Q: The target is a bacterial MobB domain-containing protein (molybdopterin-guanine dinucleotide biosynthesis protein B), with the sequence: MKKAPKTIIISGTTRNVGKTTFACQLIEKYKSEGVTAIKISPHFHNLNSDADIIFSNNDFIIIKEHNFDGNKDSSRMLNAGAKEVFFIMTKDENLDEIVNYLFNIIDINTRIIIESAAIRRYIEPVFFYLLYNDEYSNIKHQNIDLDKFVDLRINSKDIL

The starting minibinder is: NLNLTPEQRELAESIADDIMDYVEPDESLEDIRAQARQAAIDDGVNPDAVLAAVDELYEEGRQ

Predicted structure:
Amino acid sequence: MKKAPKTIIISGTTRNVGKTTFACQLIEKYKSEGVTAIKISPHFHNLNSDADIIFSNNDFIIIKEHNFDGNKDSSRMLNAGAKEVFFIMTKDENLDEIVNYLFNIIDINTRIIIESAAIRRYIEPVFFYLLYNDEYSNIKHQNIDLDKFVDLRINSKDIL
Amino acid sequence: NLNLTPEQRELAESIADDIMDYVEPDESLEDIRAQARQAAIDDGVNPDAVLAAVDELYEEGRQ
């Protein structure tokens, strides 16, 4: 497990608990340090023809985000002032390889904000957040092994 | 309602949530549904349940 002393990991119990809003608040807070933001999807999206593909194989795709327009999470992170934003499409089983690749191109000691629960299995961050709402207050079942690593729990009503 | 168990409903909603988190600003509902259907098949989850959840989330995002 890699120690990332200035990395913050953000997870949520469901959609719309404020994960990206909170990530953007942290990006804005730390932007003078130079923030790398990362969002990880367990499912694959279609790629635009102008996507900046950093790495692609049969198992996962790493994209650097350049588009400030629209409401997608990676664009919002750019607008919040992140120095660079990566969007990663992968199954959880490939995350160890992805972490090794990323830290060959990103300094592990820089300010990094990651929206992903599963990456906590491979990175020891400075903080691991779980955002929740009144309807869904518990970590997702597939991530129950990570519940013991949650440092702070934040109700979505305190963010949104 | 598709006569889903609570577990089946949770799985379908989780897939729909993941797909909708990554929607591009100009993506059509047709393209979103295609991606969601494939994700459901890949995970062995009822595709109709996933699509119903996607449709609901899409309509909420337009309001």

Where do they meet?

A: The site is mostly target loops, including R15, P42 to N48, K72 and K140, alongside strand residues such as S41 and F87. The binder presents mainly its first helix, with help from its second. All structures and outcomes here come from a model, so they are plausible but unverified by measurement.

Q: With the starting binder as the baseline, what does M20E+E27S do?

A: It is predicted to destabilize the complex. Neither binder M20, in helix 1, nor E27, in the following loop, has a lasting target contact. The variant cannot be placed reliably, and the contacts do not explain why.

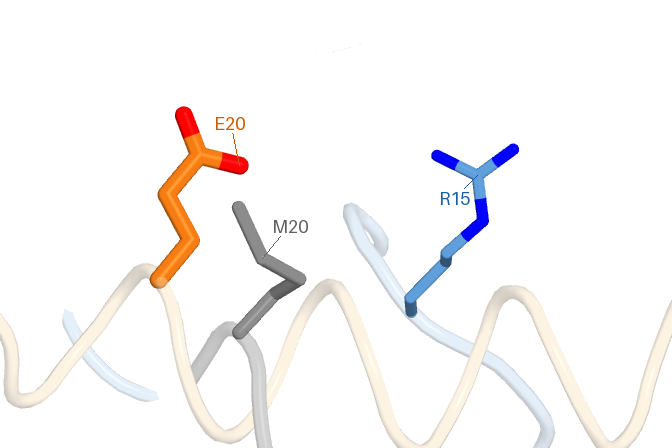
M20E near target R15, with the old side chain gray, the new one orange and the target's residues blue. These views use one predicted model apiece and draw its polar contacts as dashes; a bond that most other predictions lack is treated as absent in the text.

Q: What about E27N+L57V?

A: The predicted effect is neutral, so the baseline stays. Binder position 27 remains off the target, and valine in helix 3 rests against target R15 as leucine does. A few contacts appear elsewhere without any net benefit.

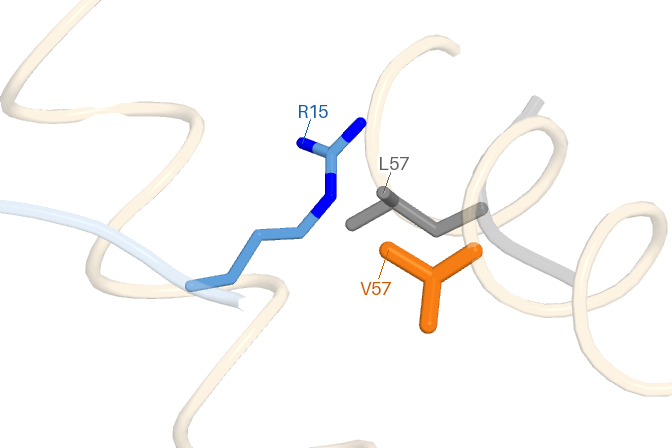
L57V with target R15.

Q: And M20V+Y22F?

A: No real change is predicted, though the pose is uncertain, and the pair is not kept. Binder Y22, in helix 1, lies against target H45 and F87. Phenylalanine retains the aromatic ring, which may be enough there.

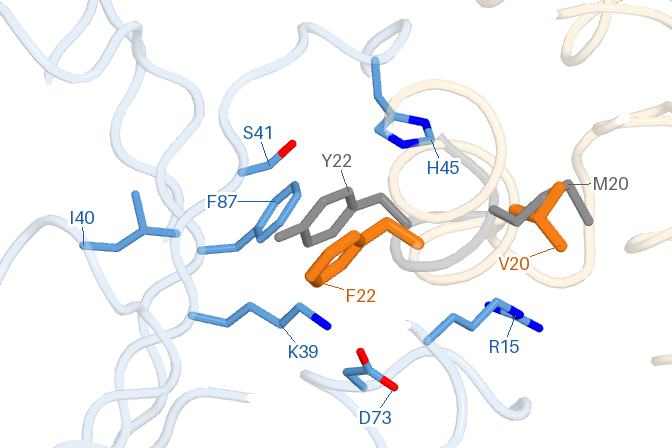
M20V+Y22F laid onto the earlier pose, with target residues including H45 and F87.

Q: How does Y22L+A39L fare?

A: It is a predicted loss, with no dependable pose. The binder gives up the ring facing target H45 and F87, while its small A39, in helix 2 against target H43, grows bulkier. Lost ring contact or crowding could be responsible.

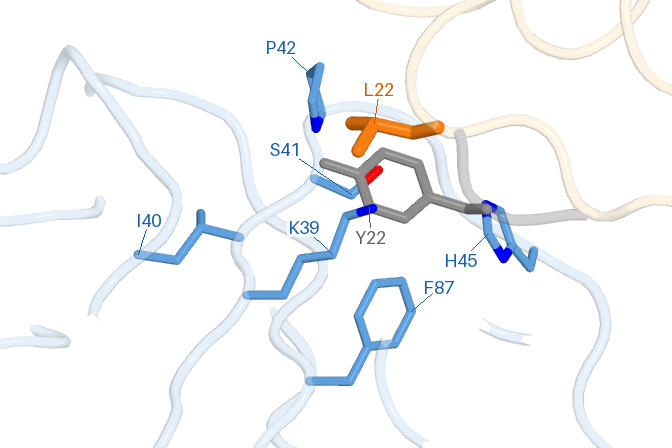
Y22L with target residues including H45 and F87.

Q: What happens with D17L+Y22R?

A: The predicted effect is negative, and the binder's placement becomes unclear. The pair removes a helix 1 acid beside the positive target R15 and puts a charge where the tyrosine ring packs. Either could be costly.

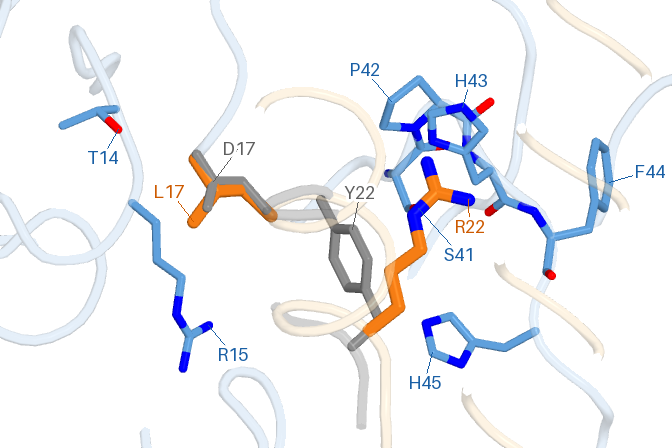
D17L+Y22R laid onto the earlier pose, with target residues including R15, H43 and H45.

Q: And Y22R+E27D?

A: This design is predicted to destabilize the complex and has no trustworthy pose. E27D is a mild change away from the target, so suspicion falls on the arginine, common to both Y22R designs and probably a poor partner for target F87.

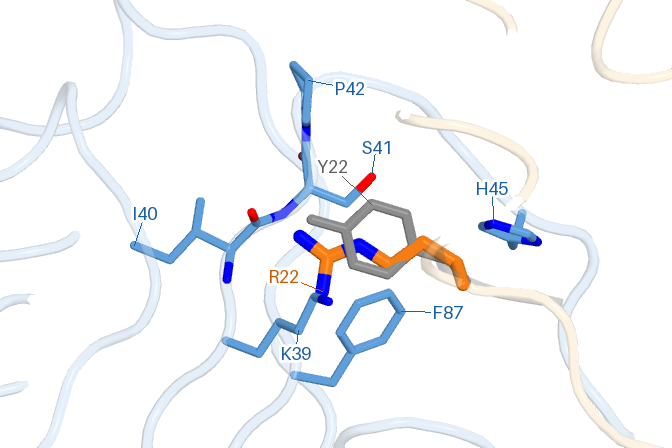
Y22R laid onto the earlier pose, with target residues including H45 and F87.

Q: What does E13K do?

A: The prediction is essentially unchanged, as is the baseline. Binder E13, in helix 1, only grazes target Y136, and lysine finds no stable partner. Elsewhere, some contacts form while binder E24 loses its salt bridge to target K72.

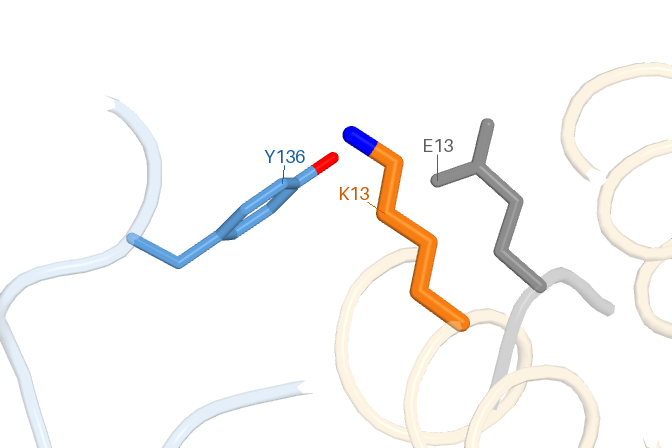
E13K with target Y136.

Q: How about M20Q+E27L?

A: A loss is predicted, and the pose is unresolved. Neither original residue holds on to the target, so the contacts offer no explanation. Methionine might support the binder's own fold, but that is a guess.

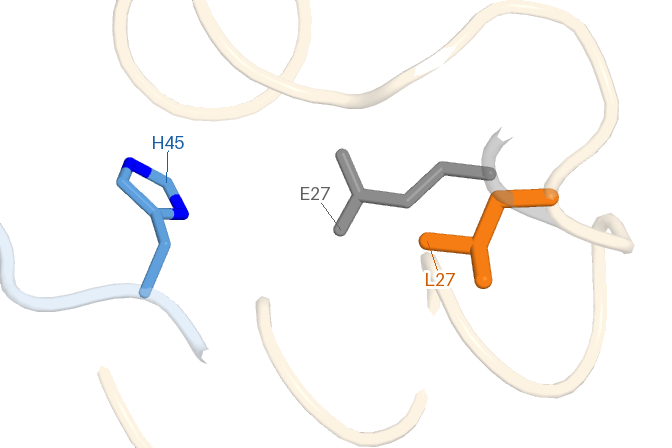
E27L with target H45.

Q: What comes of S14E+G61S?

A: It is predicted to stabilize the complex and becomes the baseline. Binder S14, in helix 1, just brushes target K140 and Q142, whereas the longer, negative glutamate forms a salt bridge with K140. Binder E13 also pairs with target R15, which binder L57 leaves. Position 61, in helix 3, stays off the target, so charge pairing is the likelier cause, though neither replacement is tested alone.

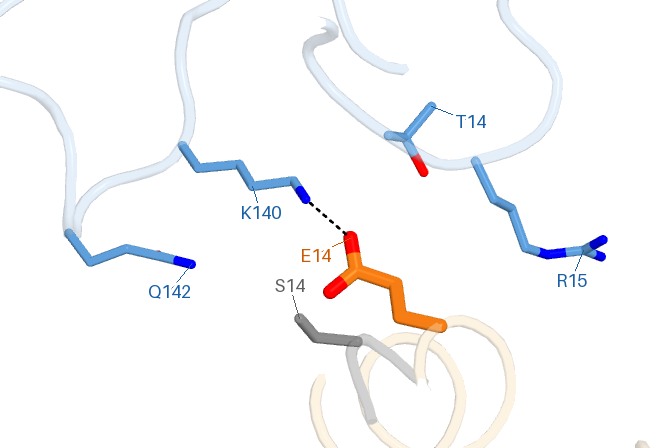
S14E with target T14, R15, K140 and Q142.

Q: What about D18T+D21A?

A: The predicted loss is large, and no convincing pose remains. In the baseline, binder D18 hydrogen-bonds to target S41 and H43, while binder D21 forms a salt bridge with target K39 and a backbone hydrogen bond with target D73. The shorter reach of alanine and the branching of threonine may both suit this part of helix 1 poorly.

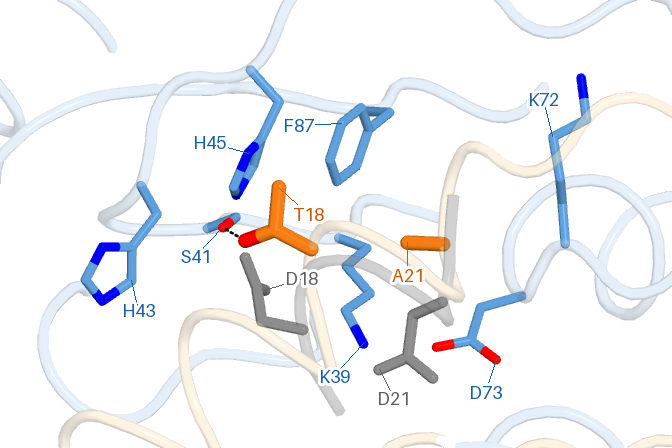
D18T+D21A with target residues including K39, S41, H43 and D73.

Q: And I19L?

A: Its predicted effect is negative. Binder I19, in helix 1, skims target H43 and H45, and leucine packs against H45. Closer contact is not necessarily better, and the contacts leave this loss unexplained.

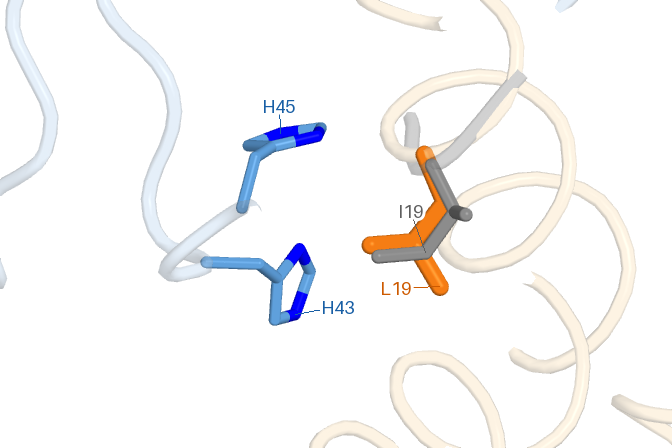
I19L with target H43 and H45.

Q: How does L11Q+E24M do?

A: It gives a predicted gain and is carried forward. Binder position 11, in helix 1, has no firm target contact either way. In the loop, binder E24 has a salt bridge to target K72 and a hydrogen bond to target N67; methionine trades these for packing against target N48 and K72. New hydrogen bonds link binder D18 to target H45 and binder E27 to target N46. A flexible nonpolar chain may let the loop settle better, though the pair shares the credit.

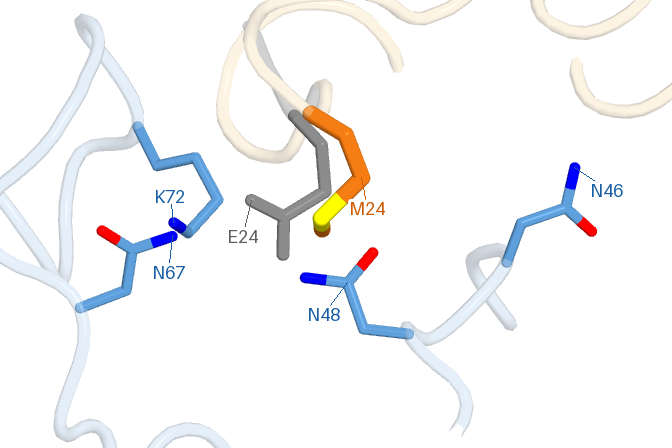
E24M with target N46, N48, N67 and K72.

Q: What does V23A+L57F do?

A: The predicted effect is positive, making this the baseline. Alanine in the binder's loop drops valine's faint contact with target K72, and phenylalanine in helix 3 just reaches target R15. Binder D21 loses target K39 but now lies against target K72, and binder E14 hydrogen-bonds to the backbone of target R15. The benefit may come from this resettling, since the replaced residues touch so little.

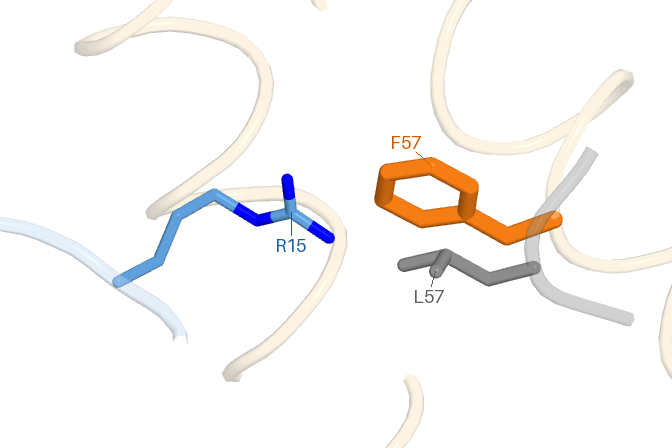
L57F with target R15.

Q: And E10V+D17I?

A: This pair is predicted to destabilize the complex severely. In helix 1, binder E10 hydrogen-bonds to target T14 and the R15 backbone and packs against target Y136, while binder D17 forms a salt bridge with R15. Neither nonpolar replacement keeps a contact, and binder E13 loses its bridge to R15 too. This target loop appears to favor acidic partners.

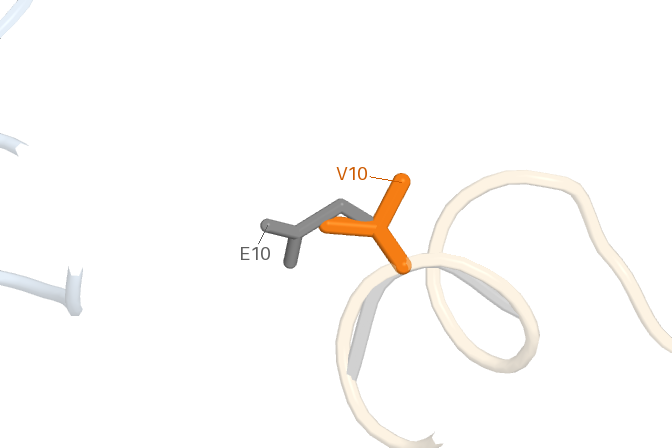
E10V, with the old binder laid onto the new pose and no target residue near enough to be drawn.

Q: What is the effect of Q35K?

A: A large loss is predicted, with the pose left in doubt. Binder Q35, in helix 2, packs against target H45 and N46 and hydrogen-bonds to the N46 backbone. A charged lysine probably cannot reproduce the fit of that neutral amide.

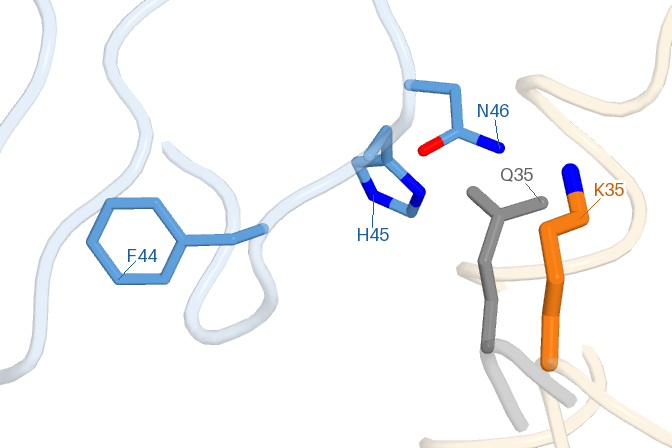
Q35K with target F44, H45 and N46.

Q: How does D18Y fare?

A: It is predicted to stabilize the complex and joins the baseline. Binder D18 hydrogen-bonds to target S41, H43 and H45, whereas tyrosine packs against S41, P42 and H43. A broad ring covering this surface seems to outweigh those bonds and others lost nearby. Threonine, in the earlier losing pair, offers no such surface.

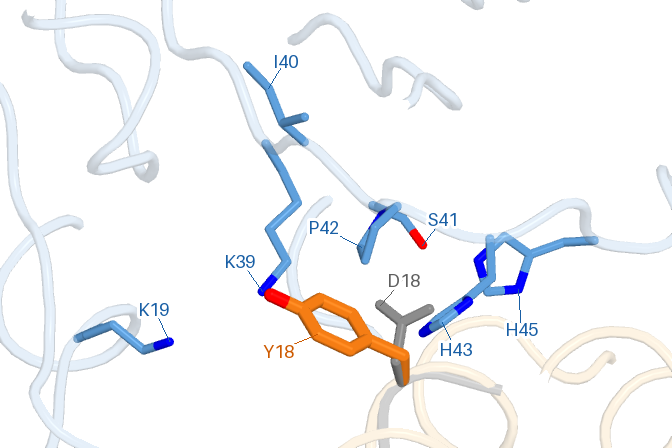
D18Y with target residues including S41, P42, H43 and H45.

Q: What about E14K+Q35M?

A: The predicted effect is negative, and the binder sits differently. Lysine loses the salt bridge to target K140, which it would tend to repel, and only grazes target H141. Methionine still meets target H45 but lacks the hydrogen bond to the target N46 backbone. Both changes could contribute.

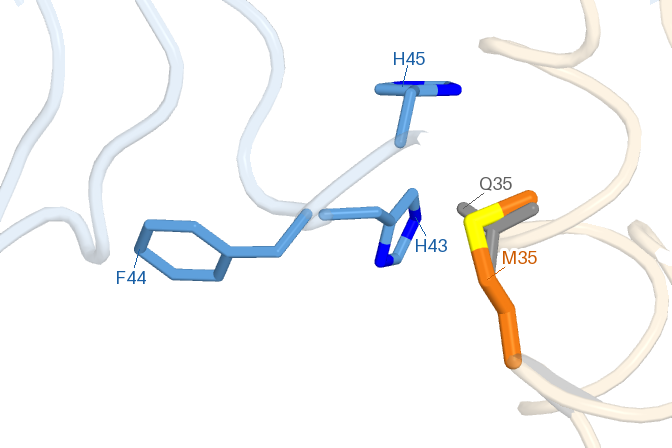
Q35M, with the old binder laid onto the new pose, beside target H43, F44 and H45.

Q: And I15E+I19V?

A: It brings a predicted loss and a shifted pose. Binder I15, in helix 1, packs against target H43; glutamate leaves it and only skims target Q142, while valine at 19 meets H43 instead. Putting a charge in place of that nonpolar contact is a plausible cause, though not an isolated one.

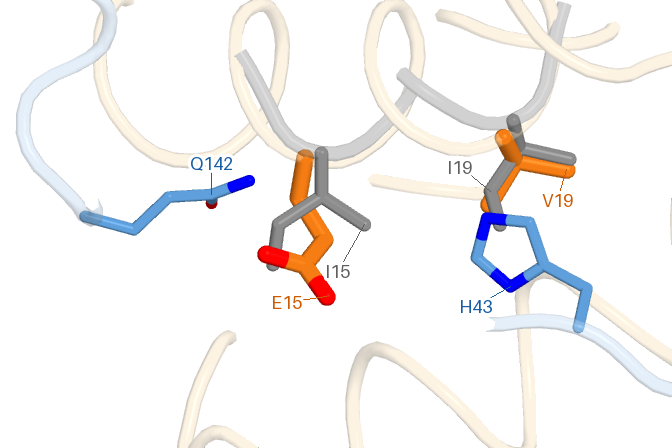
I15E+I19V, with the old binder laid onto the new pose, beside target H43 and Q142.

Q: Which design is best overall?

A: The one carrying L11Q+S14E+D18Y+V23A+E24M+L57F+G61S, a large predicted gain over the start with a confidently modelled interface. Its sequence is: NLNLTPEQREQAEEIADYIMDYAMPDESLEDIRAQARQAAIDDGVNPDAVLAAVDEFYEESRQ

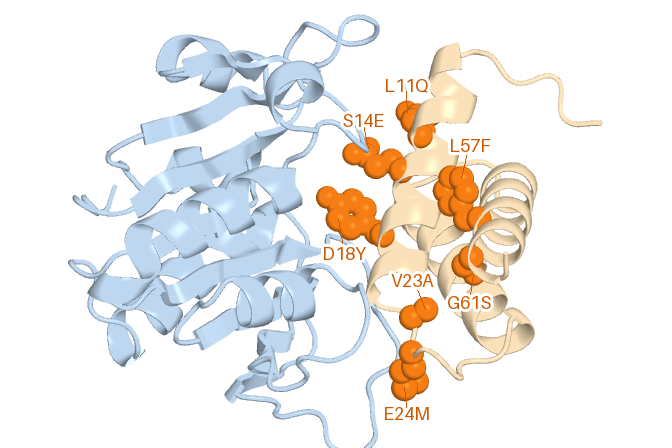
The final complex, with the target pale blue, the binder pale orange and side chains that differ from the start as orange spheres.

Q: What does this target want from a binder?

A: The predictions favor acids along one stretch of helix 1 and aromatic packing further along. Binder E10 bonds to target T14, E13 and D17 pair with target R15, and E14 pairs with target K140. Binder Y18 covers target S41 to H43, and Y22 lies against target H45, K72, F87 and M89. Nonpolar binder I15 and small A39 meet target H43, while binder D21 rests on target K72 and D73, and flexible M24 on target L47 and N48. In helix 2, the neutral amide of binder Q35 holds the target N46 backbone.

The clearest replacements to avoid are Q35K and I19L, each a predicted loss alone. On the weaker evidence of paired replacements, the predictions also disfavor stripping the acids at binder positions 10, 14, 17 and 21, charging position 15, or losing the ring at 22.